The site on this target, a signal-transducer protein from Modestobacter, posed a problem of mixed chemistry. Leucine, valine, alanine and tryptophan side chains offered a nonpolar surface to bury, but beside them lay an arginine and loops with polar side chains and backbone groups. A binder had to cover the first without depriving the second of the hydrogen bonds that water would otherwise supply.

The target sequence was: MLQQVQLRYEVLGDAGTGRRVGLQADVVWVHPTWGELPADDAWSAAGRAGLQGVLRRWLLTQACRDAAAFPGTVVVGVRLPVGLVAAGTFADDVADALAAGGLPPERLVLSVSEELLRHEPASVLPALGAVQATGVRVALPGARTPDVLAGGLTAAQAAALLAPQPA

The starting design, a 71-residue minibinder, was: MNISKFNEYLEKFFKGNDLMKDLFKEFIKQQFAAGTDKKTILKEFKKLQKDFLSKKQQKKLLKAFKKFLKQ

Predicted structure:
């Protein structure tokens, strides 16, 4: 069965040197009729059903499992919609995902938008702090953003691209 | 058919797709925990299917779900 919701990866790095610094996981909805739909459509559909927590757990778990195939120095970034960080189980879901992938916390980066930080800061900031205390990295808005060197990759394609190259 | 038995059907129906298994299992858990009436559960189930499943999947799964609800 073709999976309709998948992860695709962008390779991040320095466009000038070609140095690769990490991967960014993106949710892609592959609709059998309409083709690839943006991640926001998947989150909205899950939200209407009250099931965004399921999609969040899947995203985190799948990204951490995929990261097992990447070189051990490569970090994997995950971007979450506003509201999903404030949920009371967020830190537990992150911990469970890291365990499922066997991934040290320092290899996971949560990318935070300005909108996320402005949304209910009284609940979002403690949730991010709890996750950060475990060693997970939080990429704040306004920090230098690496270049996108390649995108739209499956986990297997990303792993192959990051494999050591002959000199 | 009880919830546990229908969840076994979902495991087979969505073999290899953990996200869809968990979405539909959690949907059923939430609706029954909330005490939602069967008409409303069926209406919301159809919306969930329309969002995430092909028409072939919708037809087959809906038939099984209606049978489950009659129990």
């Amino acid at each position: 069965m073709l999976q309709q919701v998948q992860l695709r990866y962008e390779v991040l790095g320095d466009a000038g040197t070609g140095r690769r610094v990490g991967l960014q996981a993106d949710v892609v909805w592959v609709h059998p009729t309409w083709g690839e739909l943006p991640a926001d459509d998947a989150w909205s559909a899950a939200g209407r059903a009250g099931l965004q927590g399921v999609l969040r757990r899947w995203l985190l778990t799948q990204a951490c499992r995929d990261a097992a195939a990447f070189p051990g120095t490569v970090v994997v970034g995950v971007r979450l919609p506003v509201g999903l960080v404030a949920a009371g189980t967020f830190a537990d879901d992150v911990a469970d995902a890291l365990a499922a992938g066997g991934l040290p916390p320092e290899r996971l980066v949560l990318s935070v938008s300005e909108e996320l930080l402005r949304h209910e800061p009284a609940s979002v900031l403690p949730a991010l702090g709890a996750v950060q205390a475990t060693g997970v990295r939080v990429a704040l808005p306004g920090a230098r953003t690496p270049d996108v060197l390649a995108g739209g990759l499956t986990a297997a394609q990303a792993a192959a691209l990051l494999a050591p190259q002959p000199a | 058919m009880n919830i546990s038995k229908f969840n076994e059907y979902l495991e087979k129906f969505f073999k290899g797709n953990d996200l869809m298994k968990d979405l539909f299992k959690e949907f059923i858990k939430q609706q029954f925990a909330a005490g939602t009436d069967k008409k409303t559960i069926l209406k919301e189930f159809k919306k969930l299917q329309k969002d995430f499943l092909s028409k072939k999947q919708q037809k087959k799964l809906l038939k099984a779900f209606k049978k489950f609800l009659k129990q």

All structures and outcomes here were computed, and none was measured in an experiment.

In the starting model, the binder's second helix laid L19 against target V5, L55 and W58, and L23 and E26 against target L51 and V54, while its Q30 hydrogen-bonded to the backbone of target G50. From the third helix, L48 touched target L51, and D51 met target A45 and formed a salt bridge with R48. Binder F52 rested against target V5, W29 and A45 and made a backbone hydrogen bond to Q4. Binder G16 and Q57 added hydrogen bonds to target Q3 and Q4, respectively. Each candidate carried one substitution in the binder and was compared with the reference, the best design up to that point, initially this one.

The predicted consequence of D22→V for complex formation was a loss. The aspartate, in the second helix, had only grazed target V54, and valine settled against it. Elsewhere, binder N17 reached target M1 and binder D51 gained a backbone hydrogen bond to target H31, but the bond from binder Q30 to target G50 disappeared. The added nonpolar contact may not have repaid the loss of the carboxylate, and valine is also a poor helix former.

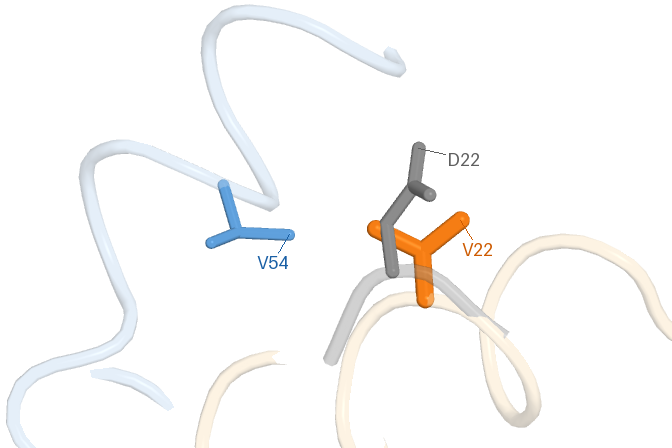
D22→V is shown beside target V54, with the old side chain gray, the new one orange and target residues blue. Throughout, dashed lines are the polar contacts of just the one model drawn; a bond that most other predictions lack is treated as absent in the text.

Introducing F52→L was expected to make binding much weaker. The phenylalanine had spanned target V5, W29 and A45, and with leucine the binder could not be placed reliably on the target. Leucine is nonpolar but smaller and not flat, so this patch probably needed the breadth of the ring.

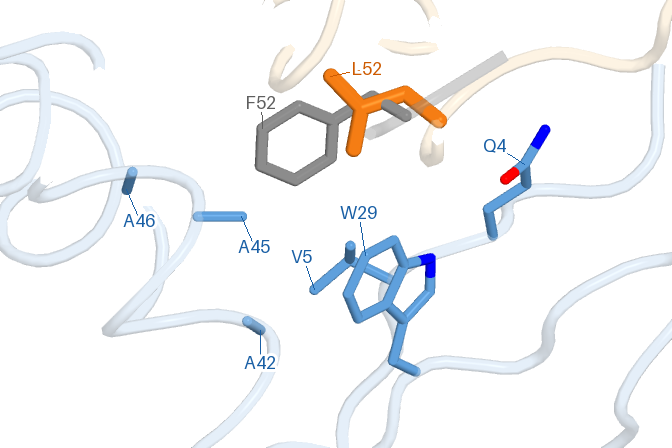
F52→L is laid onto the reference pose, among target Q4, V5, W29, A42, A45 and A46.

With F13→L applied, predicted binding went down sharply. F13, in the first helix, had no persistent contact with the target, and leucine merely brushed target M1. Binder D18 gained a salt bridge with target R65, while binder F52 lost its contact with target W29. The effect therefore seemed indirect, perhaps because F13 supported the helix arrangement that presented F52.

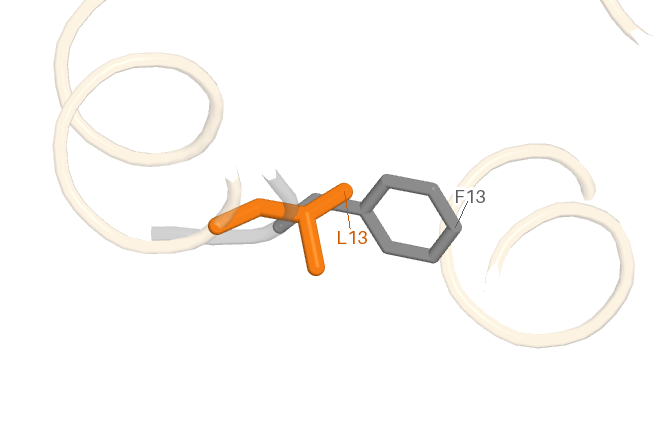
F13→L is shown with no target residue near enough to draw.

Taken on its own, D22→E appeared binding-neutral in the model. Glutamate skimmed target V54 as aspartate had, and binder N17 picked up a hydrogen bond to target Q4. Unlike valine, glutamate retained the negative charge, which suggested that charge mattered more here than length. The reference kept D22.

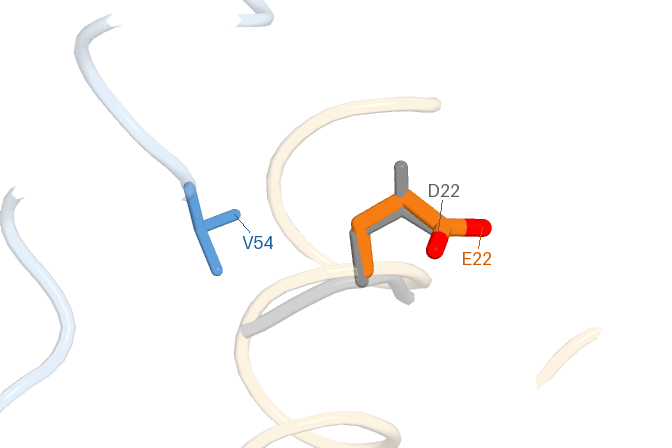
D22→E is shown next to target V54.

For L23→G, the computed consequence for complex formation was a large loss. Leucine had covered target L51 and V54, and without it no dependable model of the complex emerged. Glycine has no side chain to bury and loosens helices, so it likely cost both the contact and some stability of the second helix.

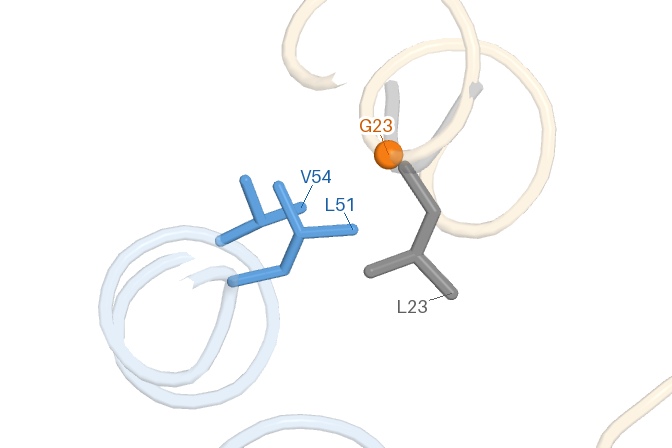
L23→G is overlaid on the reference pose, facing target L51 and V54.

Putting F14→I into the binder was predicted to weaken binding greatly. This first-helix phenylalanine had no lasting hold on the target, yet the isoleucine candidate had no well-defined bound position. Interface contacts did not explain the result. As with F13, the ring may have been needed within the binder's own fold.

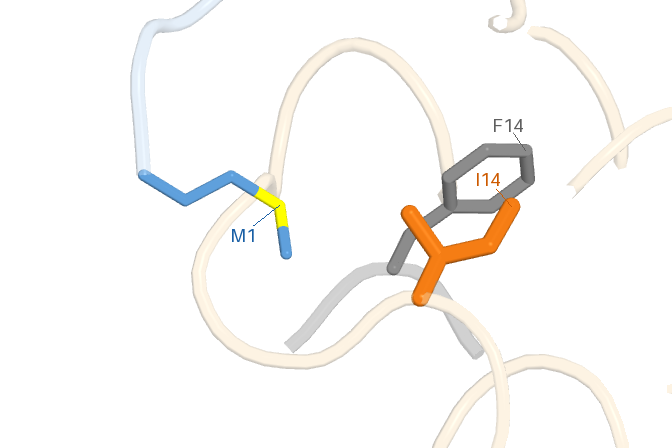
F14→I is shown with target M1.

When K60→E was applied, modelled binding went down. Neither residue at this fourth-helix position engaged the target consistently, and no other contact changed. The charge reversal could have acted at a distance, since the target sequence is acidic overall, but the contacts offered no explanation. The starting design remained the reference.

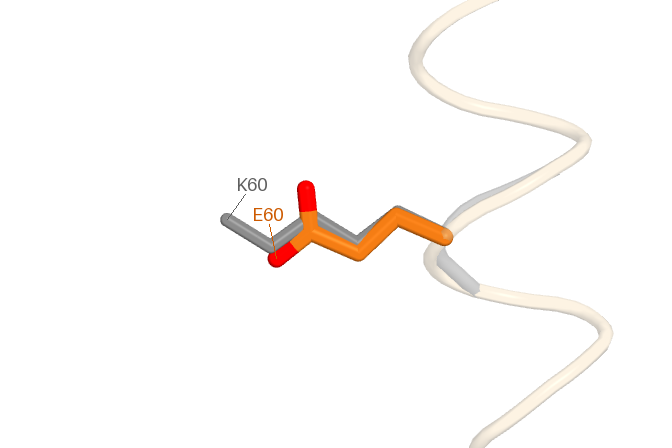
K60→E is shown, with no target residue within drawing range.

By itself, L23→M appeared to favor predicted binding strongly. Methionine lay against the same target residues as leucine, L51 and V54, and the only other change was that binder D51 lost contact with target A45. The list of partners did not account for so large a gain. Plausibly the longer, unbranched, flexible chain followed this nonpolar surface more closely, where glycine had left it uncovered. This candidate became the reference.

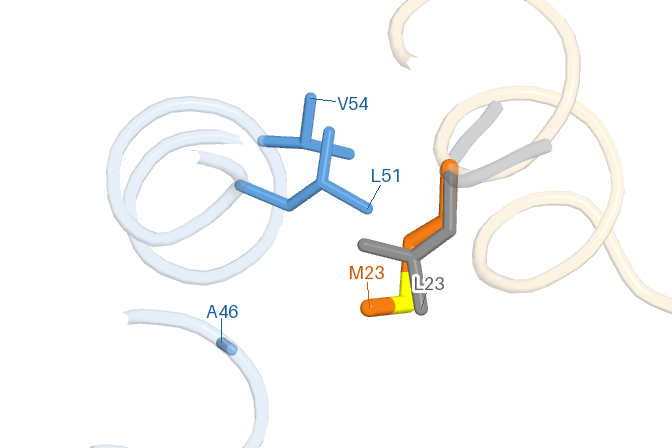
L23→M is shown with target A46, L51 and V54.

The modelled consequence of G16→A for the complex was a loss. Glycine, in the loop before the second helix, had made a backbone hydrogen bond to target Q3, whereas alanine kept only a marginal contact there. Glycine can adopt backbone angles that are costly for other residues, and the added methyl group may have disfavored the turn that presented this bond.

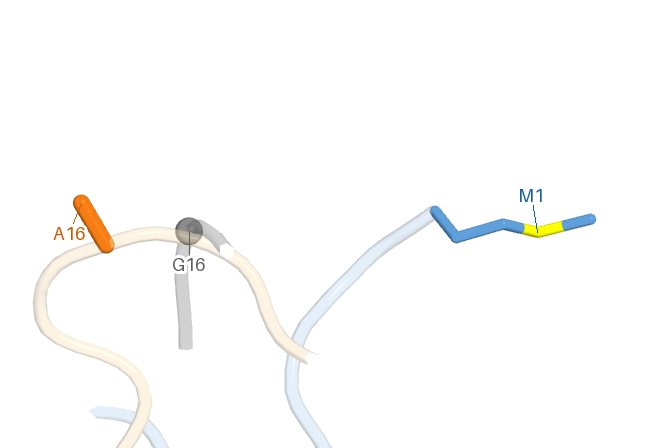
G16→A is shown near target M1.

Adding N17→D was expected to make binding tighter. Asparagine, in the same loop, had rested against target Q3. Aspartate kept that contact and added a hydrogen bond to the backbone of target Q4, a fitting role for a carboxylate, which accepts such bonds well.

The surroundings shifted too. Binder M20 came against target Q4, and binder G16 gave up its bond to Q3. Binder D51 left target W29, where it had by then had a contact and a backbone hydrogen bond, for a backbone bond to H31 and renewed contact with A45. The gain may have reflected this whole reseating as well as the new bond. The candidate, carrying M23 and D17, became the reference.

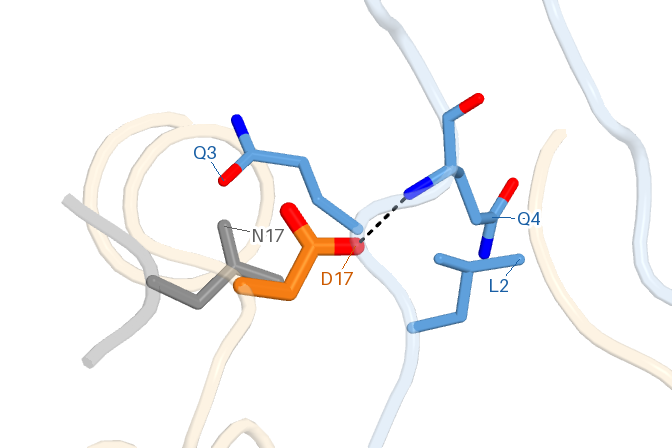
N17→D is shown alongside target L2, Q3 and Q4.

With F27→W in place, predicted binding stayed about flat. Phenylalanine, in the second helix, had just reached target L51, and the larger indole lay against both A49 and L51. Binder M23 also gained target L55, but binder L48 lost L51. Nonpolar contact seemed to have been redistributed with little net benefit, and F27 was retained.

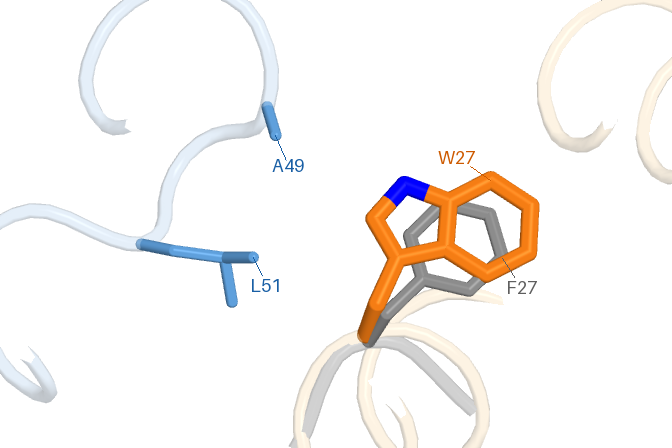
F27→W is shown with target A49 and L51.

Considered alone, D18→Q appeared neutral for computed binding. At the start of the second helix, a faint contact with target Q3 became a backbone hydrogen bond to it. A bond this near the edge of the interface may have done little more than replace one to water. The substitution was not carried forward.

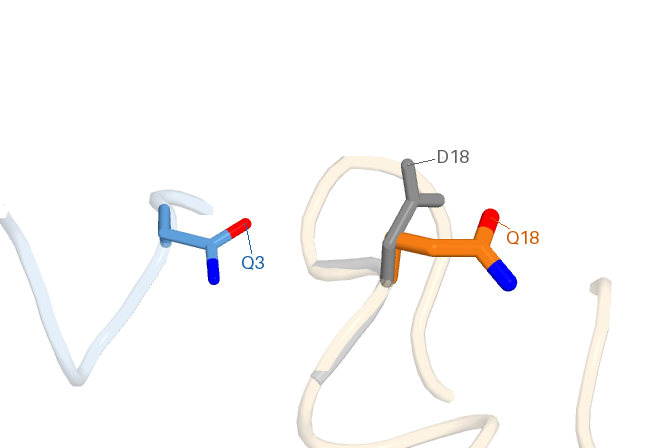
D18→Q is shown beside target Q3.

D51→G had a large loss as its predicted consequence for complex formation. Aspartate had formed the salt bridge with target R48, touched A45 and made a backbone hydrogen bond to H31. The glycine candidate yielded no trustworthy bound arrangement. Losing the charge pair was a likely cause, although glycine could also have frayed the third helix next to F52, and this candidate did not separate the two.

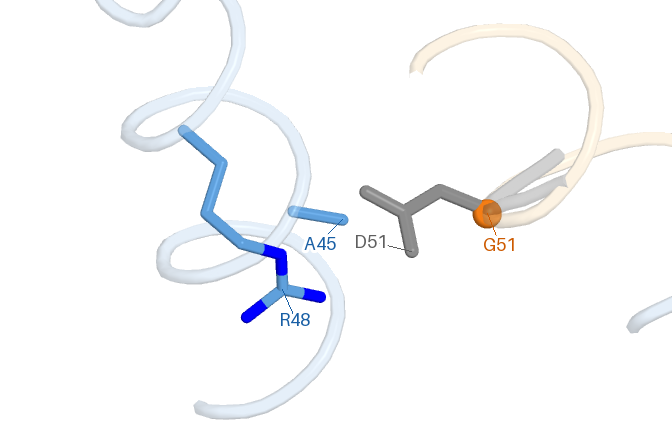
D51→G is placed on the reference pose, with target A45 and R48.

Adding L53→M was expected to leave binding much the same. Leucine, in the loop after the third helix, had lightly touched target Q4, H31, P32 and T33, and methionine did so with only P32 and T33. The exchange that had helped at position 23 did little here, presumably because neither side chain was well buried. L53 stayed.

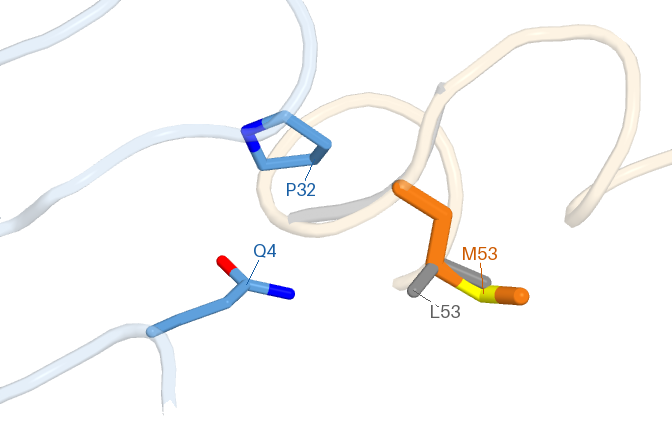
L53→M is shown with target Q4 and P32.

Once D17→H was applied, computed binding fell steeply. The contact with target Q3 and the hydrogen bond to the Q4 backbone both went, and histidine lay against target M1 instead. Binder D51 lost its hold on target H31 and A45 and returned to W29, while binder F52 gained target V5. The bulkier, largely uncharged ring seemed unable to sit where asparagine and aspartate had, supporting the case for a small hydrogen-bond acceptor.

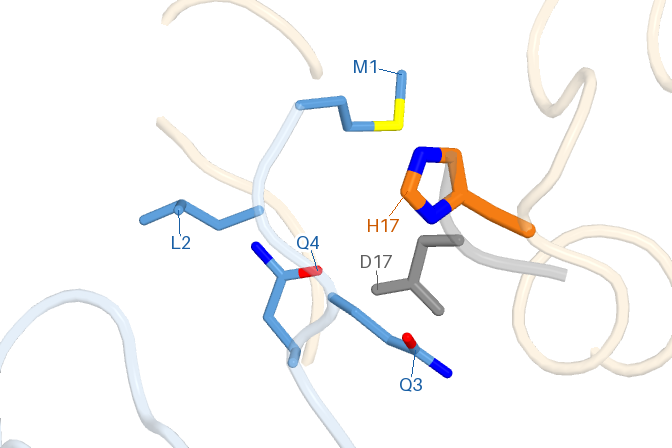
D17→H is shown with target M1, L2, Q3 and Q4.

On its own, M20→L appeared to have no real effect on predicted binding. Both side chains leaned from the second helix against target Q4, and binder G16 regained a bond to target Q3, backbone to backbone. Either medium-sized nonpolar residue seemed to serve, and the reference kept M20.

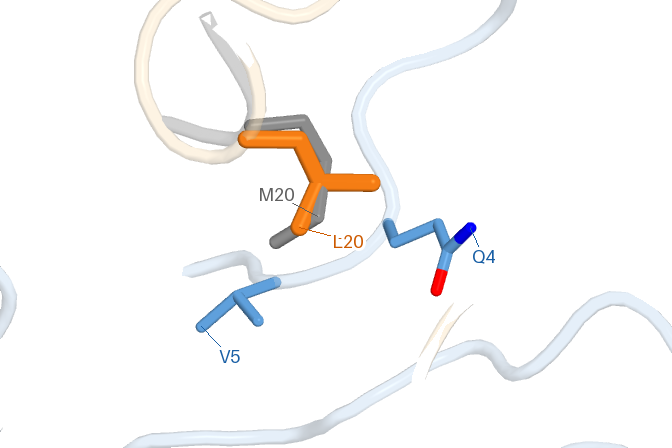
M20→L is shown next to target Q4 and V5.

For K15→M, the predicted consequence for the complex was essentially no difference. Lysine and methionine alike made only glancing contact from the loop to target M1. The position probably faced mostly solvent, leaving a nonpolar chain little to bury. The reference was unchanged.

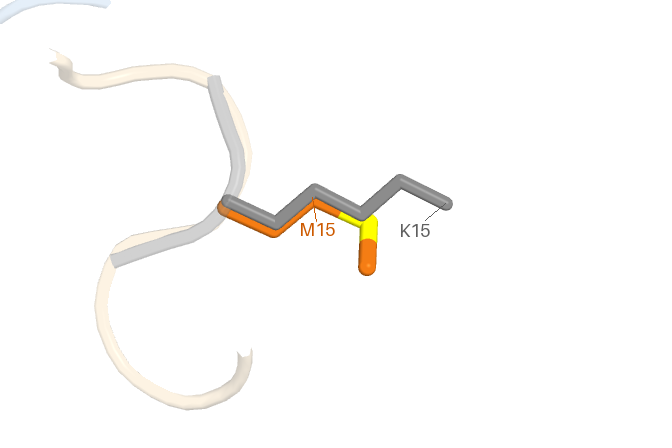
K15→M is shown without target residues, none being close enough.

Introducing D22→N was predicted to make binding far weaker. Although aspartate had scarcely met target V54, the asparagine candidate could not be positioned with any certainty. Asparagine has nearly the same shape but no charge. With glutamate tolerated and valine unfavorable on the starting design, the simplest inference was that this position needed a negative charge, though no contact with the target showed why.

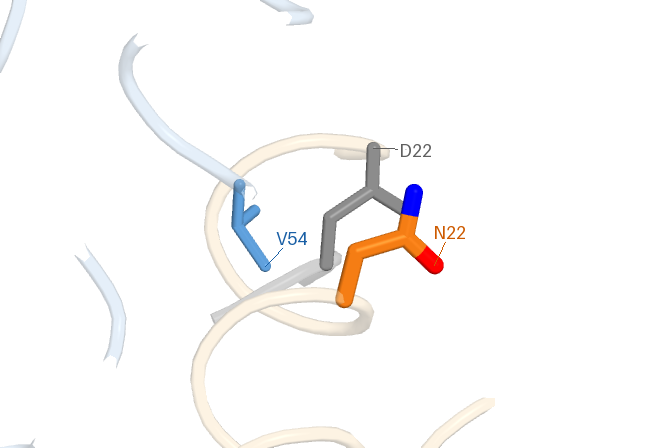
D22→N is shown beside target V54.

The best design overall carried L23→M and N17→D. It was predicted to bind far better than the starting design, and its interface was modelled with confidence.

Its sequence was: MNISKFNEYLEKFFKGDDLMKDMFKEFIKQQFAAGTDKKTILKEFKKLQKDFLSKKQQKKLLKAFKKFLKQ

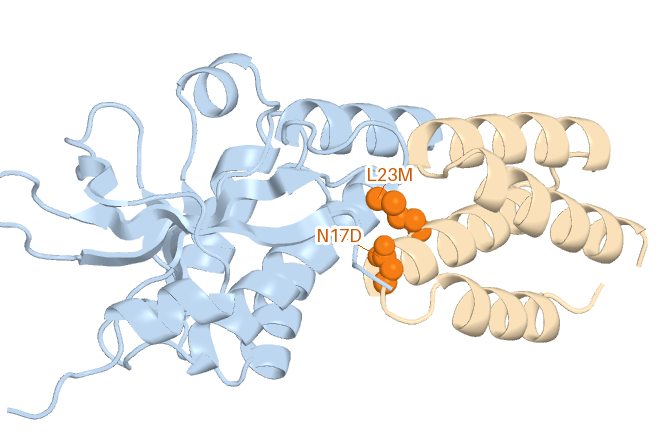
The whole final complex is shown with the target pale blue, the binder pale orange and the side chains that differ from the start as orange spheres.

The predictions favored a nonpolar center held by a few specific polar contacts. Over target L51 and V54 they preferred methionine at binder position 23, and against target W29 and A45, the aromatic ring of binder F52. At the polar margins they favored aspartate at binder position 17, bonded to the backbone of target Q4, and at 51, paired with target R48. Binder L19 against target V5, V54, L55 and W58, together with binder E26, Q30 and L48, also carried the interface, though these were never varied. Binder position 20 accepted methionine or leucine against target Q4.

Residues with little direct contact mattered as well: the predictions favored keeping the binder's F13, F14, G16 and K60, and an acidic residue at 22. They argued against glycine at 23 or 51, aliphatic replacements for the phenylalanines at 13, 14 and 52, histidine at 17 and neutral side chains at 22. The changes tried at 15, 18, 27 and 53 brought no clear predicted benefit, even where they added a contact.